# Worked Problems in Nanobody Design: Binding a Thermonuclease-Family Protein

The target is a thermonuclease family protein from Akkermansia; the sequence used may be one domain of it. Thermonucleases cut nucleic acids. The binder is a nanobody, a single antibody domain that contacts its target mainly through three loops, CDR1 to CDR3. Every structure and every outcome below is computed; nothing has been measured.

Target sequence: MAFAESIRGVVINVIDGDTVILLEKTPEQMRTHRIRLEGIDAPERGQDGYEGAKKYLEKLIWGETVTVRYTENDRYGRILGEIWHGKMFVNEEMVKEGWAWIYKNFWNLYT

Starting nanobody: DVQLQASGGGSVQAGGSLRLSCVASQNIRNVFFMGWYRQVPGSQRERVALINSDYTYYAGSVEGRFTISRDNAKNSIYLQMNNLKPEDSAVYYCRALSFGDYWGQGTQVTVSS

Modelled complex:
Amino acid sequence: MAFAESIRGVVINVIDGDTVILLEKTPEQMRTHRIRLEGIDAPERGQDGYEGAKKYLEKLIWGETVTVRYTENDRYGRILGEIWHGKMFVNEEMVKEGWAWIYKNFWNLYT
Amino acid sequence: DVQLQASGGGSVQAGGSLRLSCVASQNIRNVFFMGWYRQVPGSQRERVALINSDYTYYAGSVEGRFTISRDNAKNSIYLQMNNLKPEDSAVYYCRALSFGDYWGQGTQVTVSS
């Protein structure tokens, strides 16, 4: 099992209710990362709730510095991760406020 | 490096209005976003309003009262602040985020009851 990784950066774009772009600054360079919020699913463009979920995620973190914890990337290099804004677990907040759905077995095992 | 000059702060009575301006020393067309943050001594800096080419964001405490706008030709953003409240008192900072993270020096807003 891979070790958990962590990056810290500013959310520069919210693509939809479960995908953001993070700008990471290191002493050497700045890098952008596409972050997929692990364990949740949000409405896609054209579905009811798409704009609402996107706007709610923007409300939570656009322009904020967040910590992303993850163990893997997908095959295209996107980070599948947990987004933390201080003590707030953003993935969970999206579900609690009704903007996203959990994968049934993921959260049952996790909680 | 981009220099940001914020202005337009001052003292007003509750219910009053102010307009903040932030002028960038260079072209702002390609930034990821610009915006306004504010800070009261002893607290963390908080988002007030953000703008990019497509979207705006407002903090819930200012929604409906504040309006952010951008003028690319003047390399500027503005914050129109209406119906001001004592809790809006803070130092207001403009920010431009691109591959550099640039902050203005701040402008004081004081709202008396």

Residues are numbered sequentially along each chain. The target site has two characters. One part is a charged helix with Lys54, Lys55, Glu58 and Lys59, followed by a loop carrying Trp62. The other is a set of strands offering apolar side chains: Val10, Ile12, Leu23 and Met30.

In each problem, mutations are made to the parent sequence, meaning the best design so far. They are carried forward only if the new design becomes the parent.

## 1. Leu50Tyr + Tyr57Asn + Phe99Asn + Gly100Pro

In the parent sequence, CDR2 residues Leu50 and Tyr57 both pack on target Trp62, and Tyr57 also reaches Lys59. In CDR3, Phe99 packs on Leu23 and Met30, while Gly100 only grazes Met30. What happens when all four change?

Result: The design scores far below the parent sequence, which stays. No reliable placement on the target is predicted, so there are no new contacts to read. Losing two aromatic side chains may contribute, but the four mutations cannot be separated.

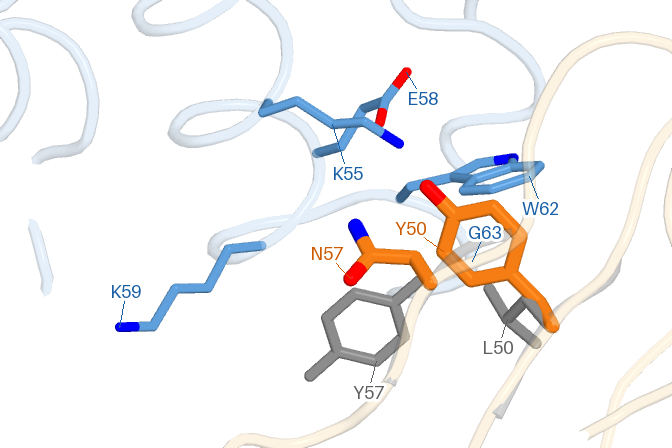
Close-up of Leu50Tyr and Tyr57Asn, old side chains gray and new ones orange, laid onto the earlier design's pose, with target Lys55, Glu58, Lys59, Trp62 and Gly63 in blue. Dashes in these pictures mark polar contacts in a single prediction; the text goes by what most predictions agree on, which may be fewer bonds.

## 2. Phe33Leu

Phe33 in CDR1 packs on target Val10, Ile12, Trp62 and Gly63, touching both the strands and the loop. Can leucine, also apolar but without a ring, do the same job?

Result: Computed binding goes down, and the mutation is dropped. The model no longer settles on a dependable pose. Leucine keeps the apolar character, so the likely loss is the size and aromaticity of the ring.

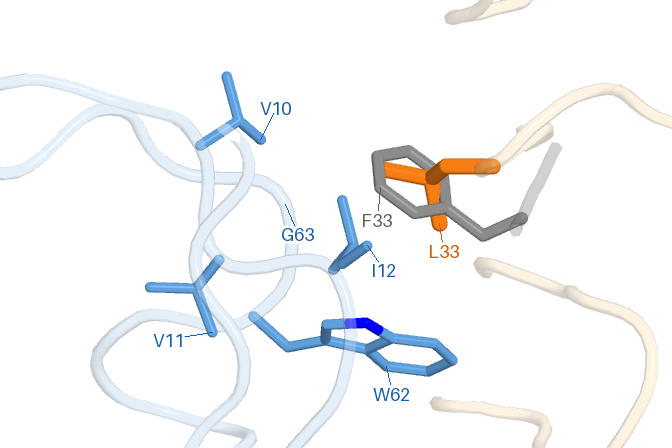
Close-up of Phe33Leu with target Val10, Val11, Ile12, Trp62 and Gly63.

## 3. Phe33Tyr + Leu50Ile + Ile51Leu + Tyr55Trp

These are four conservative-looking swaps. Phe33 packs on Val10, Ile12, Trp62 and Gly63 of the target; Leu50 packs on Trp62; Ile51 has only marginal contact with Trp62; Tyr55 packs on Lys54 and Trp62. Does similar chemistry give a similar result?

Result: No, the predicted effect is strongly negative, and the parent sequence is unchanged. The binding mode is lost from the prediction. Small changes of shape and polarity may add up in a close-packed region, but nothing here shows which one matters.

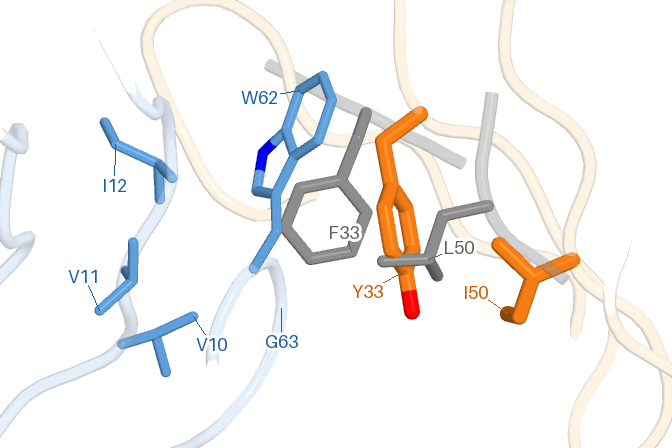
Close-up of Phe33Tyr and Leu50Ile with target Val10, Val11, Ile12, Trp62 and Gly63.

## 4. Thr56Val + Arg95His

Thr56, in CDR2, hydrogen-bonds to target Lys55 through its own backbone. Arg95, in CDR3, uses its side chain to hydrogen-bond to the backbone of Gly63. How does the pair of mutations fare?

Result: This design scores far below its parent, and neither mutation is kept. The complex is not confidently modelled. Histidine is shorter than arginine and may not reach Gly63, though the pair leaves the cause open.

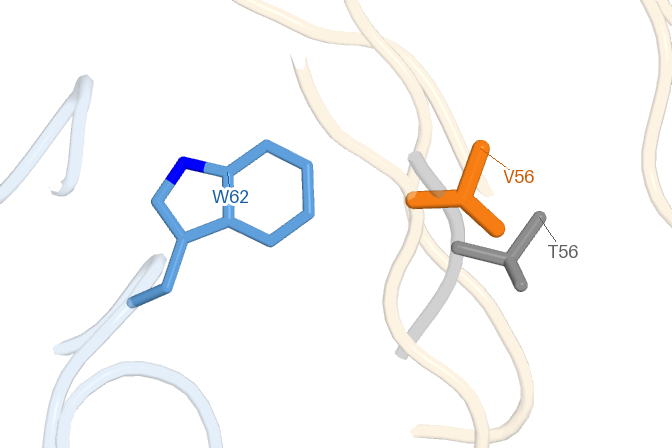
Close-up of Thr56Val with target Trp62.

## 5. Thr56Leu

Here position 56 changes alone. Thr56 makes its backbone hydrogen bond to target Lys55. Does a larger, apolar side chain help or hurt?

Result: Neither; the score is level with that of the parent sequence, which is retained. Leu56 comes only marginally near Trp62, and the hydrogen bond to Lys55 is no longer seen. The side chain at this position probably contributes little.

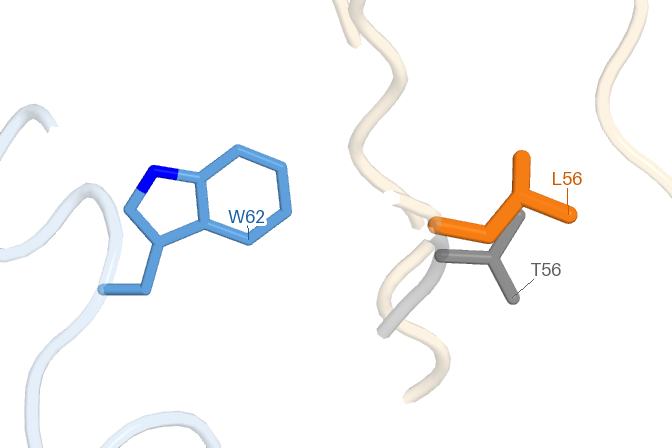
Close-up of Thr56Leu with target Trp62.

## 6. Tyr55Asn

Tyr55 in CDR2 packs on target Lys54 and Trp62, at the edge of the charged helix. What does a small polar amide do in place of the large ring?

Result: Computed binding goes up by a large margin, and Asn55 joins the parent sequence. It hydrogen-bonds to Lys55 and Glu58 and still packs on Trp62. Elsewhere, binder Asp101 gains a salt bridge with target Lys25. A polar side chain plausibly suits this charged helix better than a mostly apolar ring.

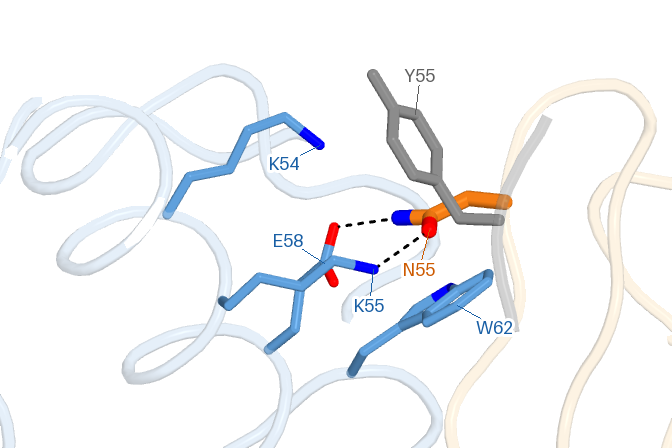
Close-up of Tyr55Asn with target Lys54, Lys55, Glu58 and Trp62.

## 7. Leu50Tyr

Leu50 packs on target Trp62. Tyrosine would bring a second aromatic ring to that tryptophan. Is the exchange worthwhile?

Result: The predicted effect is strongly negative, so Leu50 stays. No trustworthy pose emerges. With only one mutation, the loss belongs to this position: tyrosine is probably too bulky or too polar here.

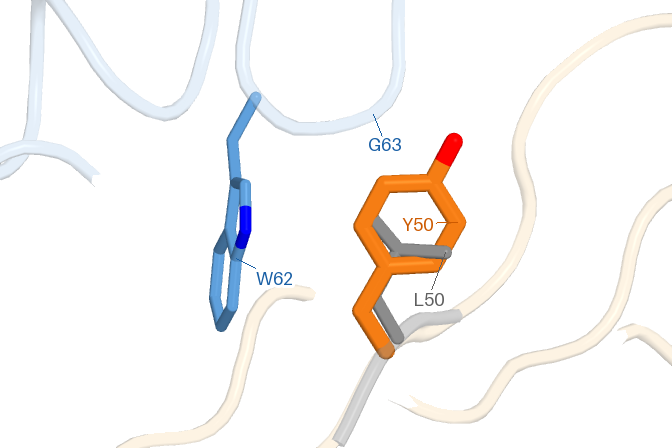
Close-up of Leu50Tyr with target Trp62 and Gly63.

## 8. Ile51Thr + Tyr57Pro

Ile51 makes slight contact with target Trp62, while Tyr57 packs on Lys59 and Trp62. What do a polar residue and a rigid one do in their places?

Result: The design falls far below the parent sequence and is set aside. Pro57 still packs on Trp62 but loses Lys59, and Thr51 has no lasting contact. Binder Arg47 now packs on Lys59 but no longer on Glu64, Phe33 leaves Ile12, and Asn55 loses its bond to Lys55. Losing the aromatic ring at 57 is a plausible factor, unproven in this pair.

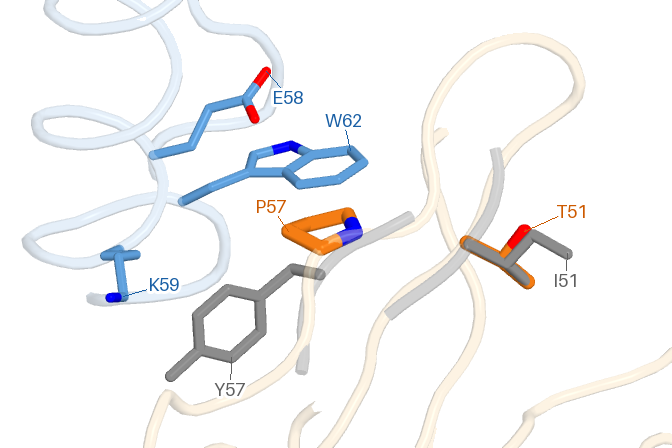
Close-up of Tyr57Pro and Ile51Thr with target Glu58, Lys59 and Trp62.

## 9. Phe32Arg + Phe99Tyr

Both phenylalanines face the apolar strands: Phe32 packs on target Ile12 and Leu23, Phe99 on Leu23 and Met30. Can this area take a charge and an extra hydroxyl?

Result: Computed binding goes down sharply, and the parent sequence stands. Arg32 keeps Ile12 but not Leu23, and Tyr99 is left with a faint touch on Met30. Binder Leu97 gains Ile12. A positive charge is a likely poor match for apolar neighbors, although Phe99Tyr may share the blame.

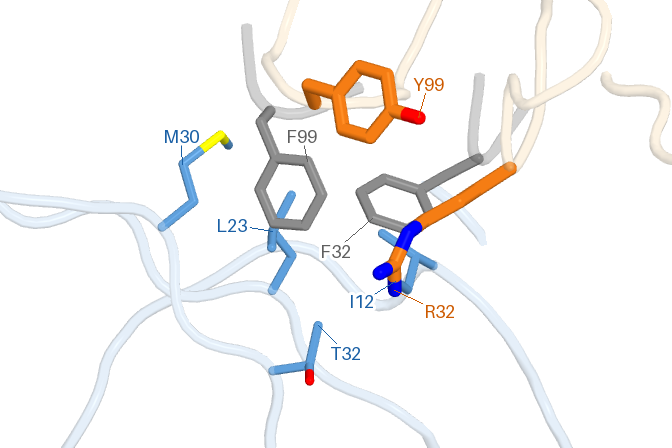
Close-up of Phe32Arg and Phe99Tyr with target Ile12, Leu23, Met30 and Thr32.

## 10. Phe32Tyr + Phe99Asn

The same two residues change again, from the same contacts with Ile12, Leu23 and Met30. Now position 32 keeps a ring and position 99 becomes small and polar. Which way does the score move?

Result: It lands above the parent sequence, and both mutations are carried forward. Tyr32 keeps Ile12 and Leu23, whereas Asn99 only brushes Met30. Leu97 gains Ile12, but the Asp101 salt bridge with Lys25 disappears. These mixed contacts do not clearly explain the gain.

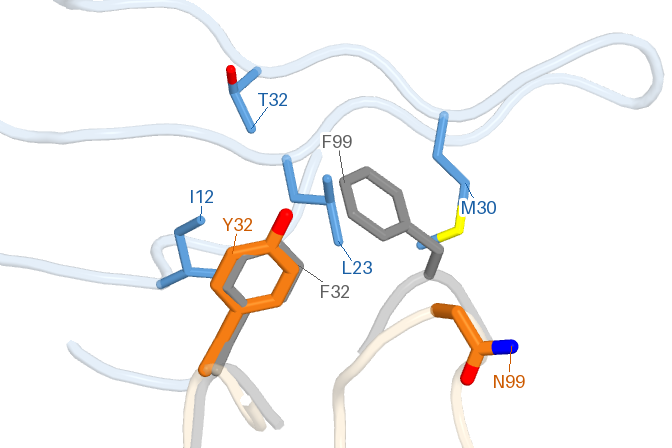
Close-up of Phe32Tyr and Phe99Asn with target Ile12, Leu23, Met30 and Thr32.

## 11. Val31Phe + Ser53Asp + Asn55Ser + Leu97Lys

Val31 and Ser53 have no lasting target contact. Asn55 hydrogen-bonds to target Lys55 and Glu58 and packs on Trp62; Leu97 packs on Val10, Ile12 and Leu23. What does changing all four do?

Result: The predicted effect is positive, and all four mutations enter the parent sequence. Ser55 hydrogen-bonds to Lys54 and Glu58 and keeps Trp62, so a small polar residue still serves there. Lys97 retains only Val10. Binder Asn52 gains a hydrogen bond to Asn13, and Asn99 now packs on Met30. Against that, Tyr32 loses Leu23, Phe33 loses Val10, and Tyr37 loses its bond to the Gly63 backbone. The contacts do not show which mutation helps.

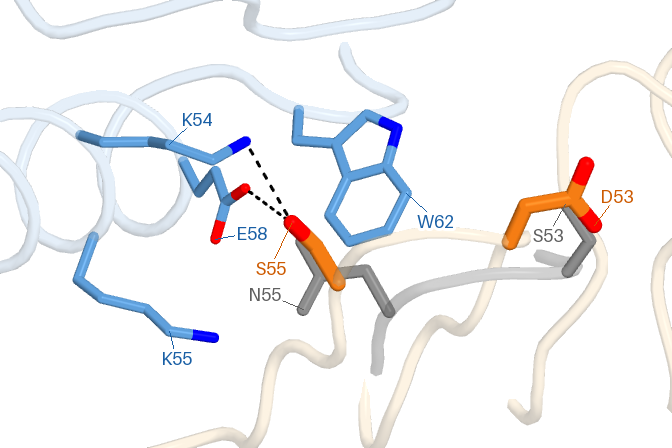
Close-up of Asn55Ser and Ser53Asp with target Lys54, Lys55, Glu58 and Trp62.

## 12. Asn52Asp + Asn99Gly

Asn52 hydrogen-bonds to target Asn13 and packs on Trp62. Asn99 packs on Met30. Are a negative charge at 52 and a bare glycine at 99 tolerated?

Result: Not in this combination: the design scores far below the parent sequence, which is kept. The predicted pose is unreliable. Glycine has no side chain to offer Met30, and aspartate adds a charge, but either could be responsible.

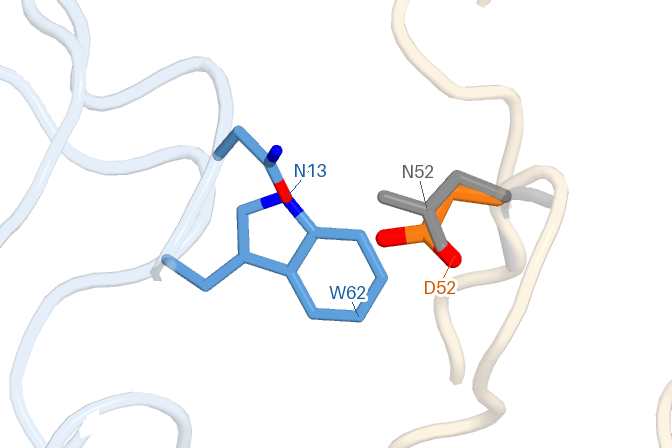
Close-up of Asn52Asp, laid onto the earlier design's pose, with target Asn13 and Trp62.

## 13. Tyr32Asn + Leu50Ala + Ile51Val + Lys97Arg

Tyr32 packs on target Ile12, Leu50 on Trp62 and Lys97 on Val10; Ile51 lies at the margin of Trp62. Three side chains shrink and one lysine becomes arginine. What follows?

Result: Computed binding drops steeply, and nothing is adopted. Yet Asn32, Ala50 and Val51 keep their predecessors' contacts, and Arg97 adds hydrogen bonds to Thr65 and the Gly63 backbone. Asn52 exchanges Asn13 for the Ile12 backbone, Asp54 bonds to Asn13, and Tyr57 gains Lys55. Phe33 loses Ile12, and Arg47 stops packing on Glu64. The smaller side chains may fill the interface less well, but the contact list alone does not account for so large a fall.

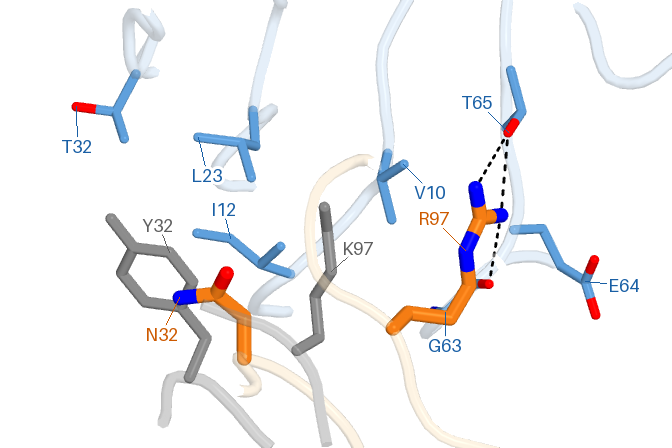
Close-up of Lys97Arg and Tyr32Asn with target Val10, Ile12, Leu23, Thr32, Gly63, Glu64 and Thr65.

## 14. Thr56Ser

Thr56 still makes its backbone hydrogen bond to target Lys55. Serine removes just a methyl group. Does that register?

Result: The score is essentially unchanged, and Thr56 remains. Ser56 makes the same backbone bond, which does not depend directly on the side chain.

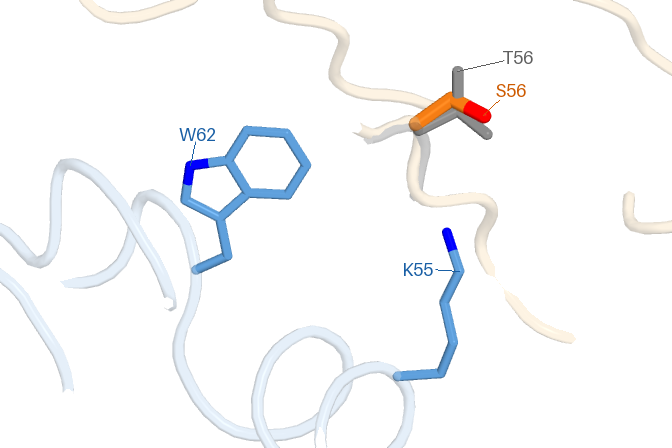
Close-up of Thr56Ser with target Lys55 and Trp62.

## 15. Tyr57Arg

Tyr57 packs on target Lys59 and Trp62. Arginine is long enough to cover a surface, but it is charged and has no aromatic ring. Is it a fair substitute?

Result: The predicted effect is strongly negative, and Tyr57 is retained. The model gives no firm pose. Placing a positive charge near the target's lysines is probably unfavorable, and the ring is gone too.

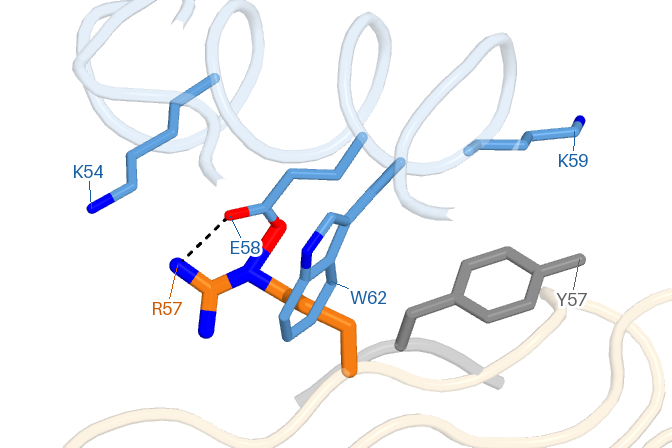
Close-up of Tyr57Arg with target Lys54, Glu58, Lys59 and Trp62.

## 16. Phe33Ala + Ser55Glu + Thr56Ser + Tyr57Pro

Phe33 packs on target Ile12, Trp62 and Gly63. Ser55 hydrogen-bonds to Lys54 and Glu58 and packs on Trp62; Thr56 makes its backbone bond to Lys55; Tyr57 packs on Lys59 and Trp62. How does the combination rank?

Result: Far below the parent sequence, so all four are rejected, with no credible placement predicted. Thr56Ser alone is neutral, which points toward the other three. Two aromatic rings are lost, and Glu55 puts a negative charge near Glu58; their shares remain unknown.

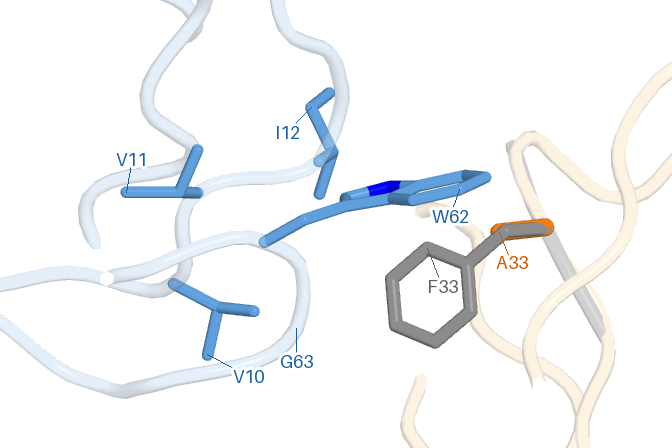
Close-up of Phe33Ala, laid onto the earlier design's pose, with target Val10, Val11, Ile12, Trp62 and Gly63.

## 17. Tyr32Asp + Phe33Tyr + Asn52Thr + Ser55Gly

Tyr32 packs on target Ile12, and Phe33 on Ile12, Trp62 and Gly63. Asn52 bonds to Asn13 and packs on Trp62; Ser55 bonds to Lys54 and Glu58 and packs on Trp62. Does the binding mode survive these changes?

Result: It does not: the binder adopts a different pose, and the design scores far below the parent sequence, which stays. Tyr33 packs on Val10 and hydrogen-bonds to Thr65, Thr52 packs on Leu23, Asp32 skims Lys25, and Gly55 has no stable contact. Glycine cannot supply the polar side chain that served at 55, but the shift may have several causes.

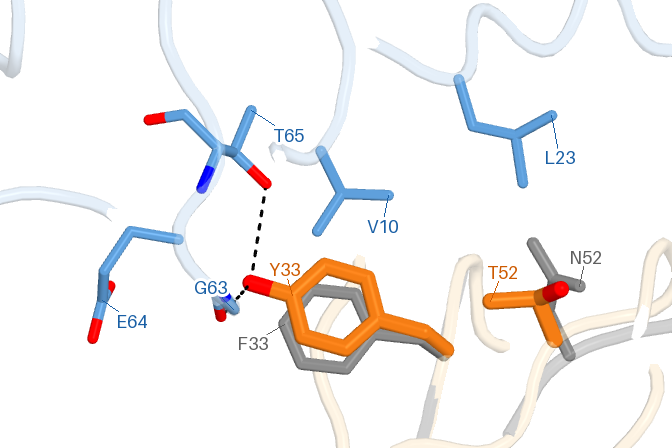
Close-up of Phe33Tyr and Asn52Thr, the old binder laid onto the new pose, with target Val10, Leu23, Gly63, Glu64 and Thr65.

## 18. Leu50Ala

Leu50 packs on target Trp62. Alanine is also apolar, only smaller. Is apolar character enough?

Result: Apparently not; computed binding goes down greatly, and Leu50 is kept. No confident complex is modelled. Alanine probably leaves too little apolar surface against the tryptophan.

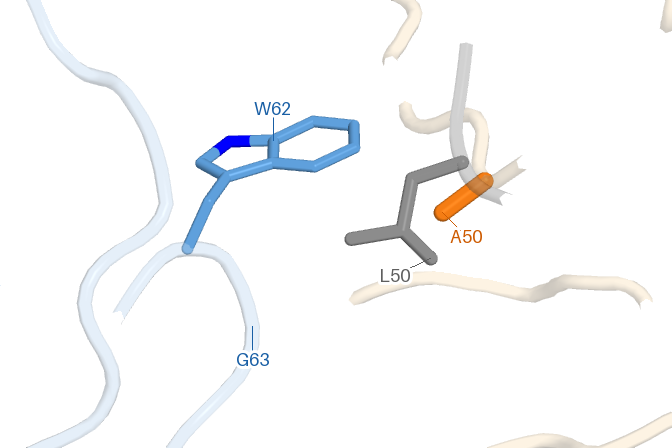
Close-up of Leu50Ala with target Trp62 and Gly63.

## The best design and what this target wants

The best design is the parent sequence set in problem 11. It carries Val31Phe, Phe32Tyr, Ser53Asp, Tyr55Ser, Leu97Lys and Phe99Asn, and is predicted to bind far better than the start.

Final nanobody: DVQLQASGGGSVQAGGSLRLSCVASQNIRNFYFMGWYRQVPGSQRERVALINDDSTYYAGSVEGRFTISRDNAKNSIYLQMNNLKPEDSAVYYCRAKSNGDYWGQGTQVTVSS

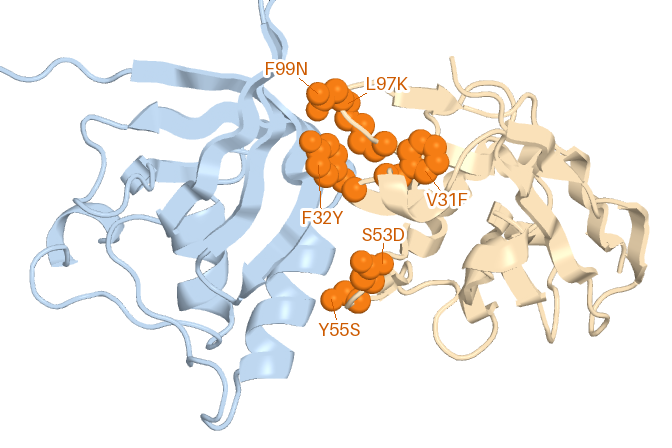
The whole final complex, target pale blue and binder pale orange, with the side chains that differ from the start as orange spheres.

The predictions favor building around target Trp62. Position 50 wants leucine: tyrosine and alanine each fail alone, and isoleucine is untested by itself. Position 57 wants tyrosine, since arginine fails alone and asparagine and proline appear only in losing combinations. Position 33 wants phenylalanine; leucine alone is worse, while tyrosine and alanine are judged only in company.

Facing the charged helix, position 55 wants a small polar side chain. Asparagine is a large gain over tyrosine, and serine works within a winning set. Tryptophan, glutamate and glycine there all belong to losing groups. Position 56 is permissive: leucine and serine are both neutral.

Toward the strands, tyrosine at 32, lysine at 97 and asparagine at 99 sit in winning combinations, so their individual worth is unproven. Asparagine at 52 and arginine at 95 make polar contacts worth keeping, though their replacements were never tested alone. The mutations to avoid are those that shrink or charge the side chains around Trp62.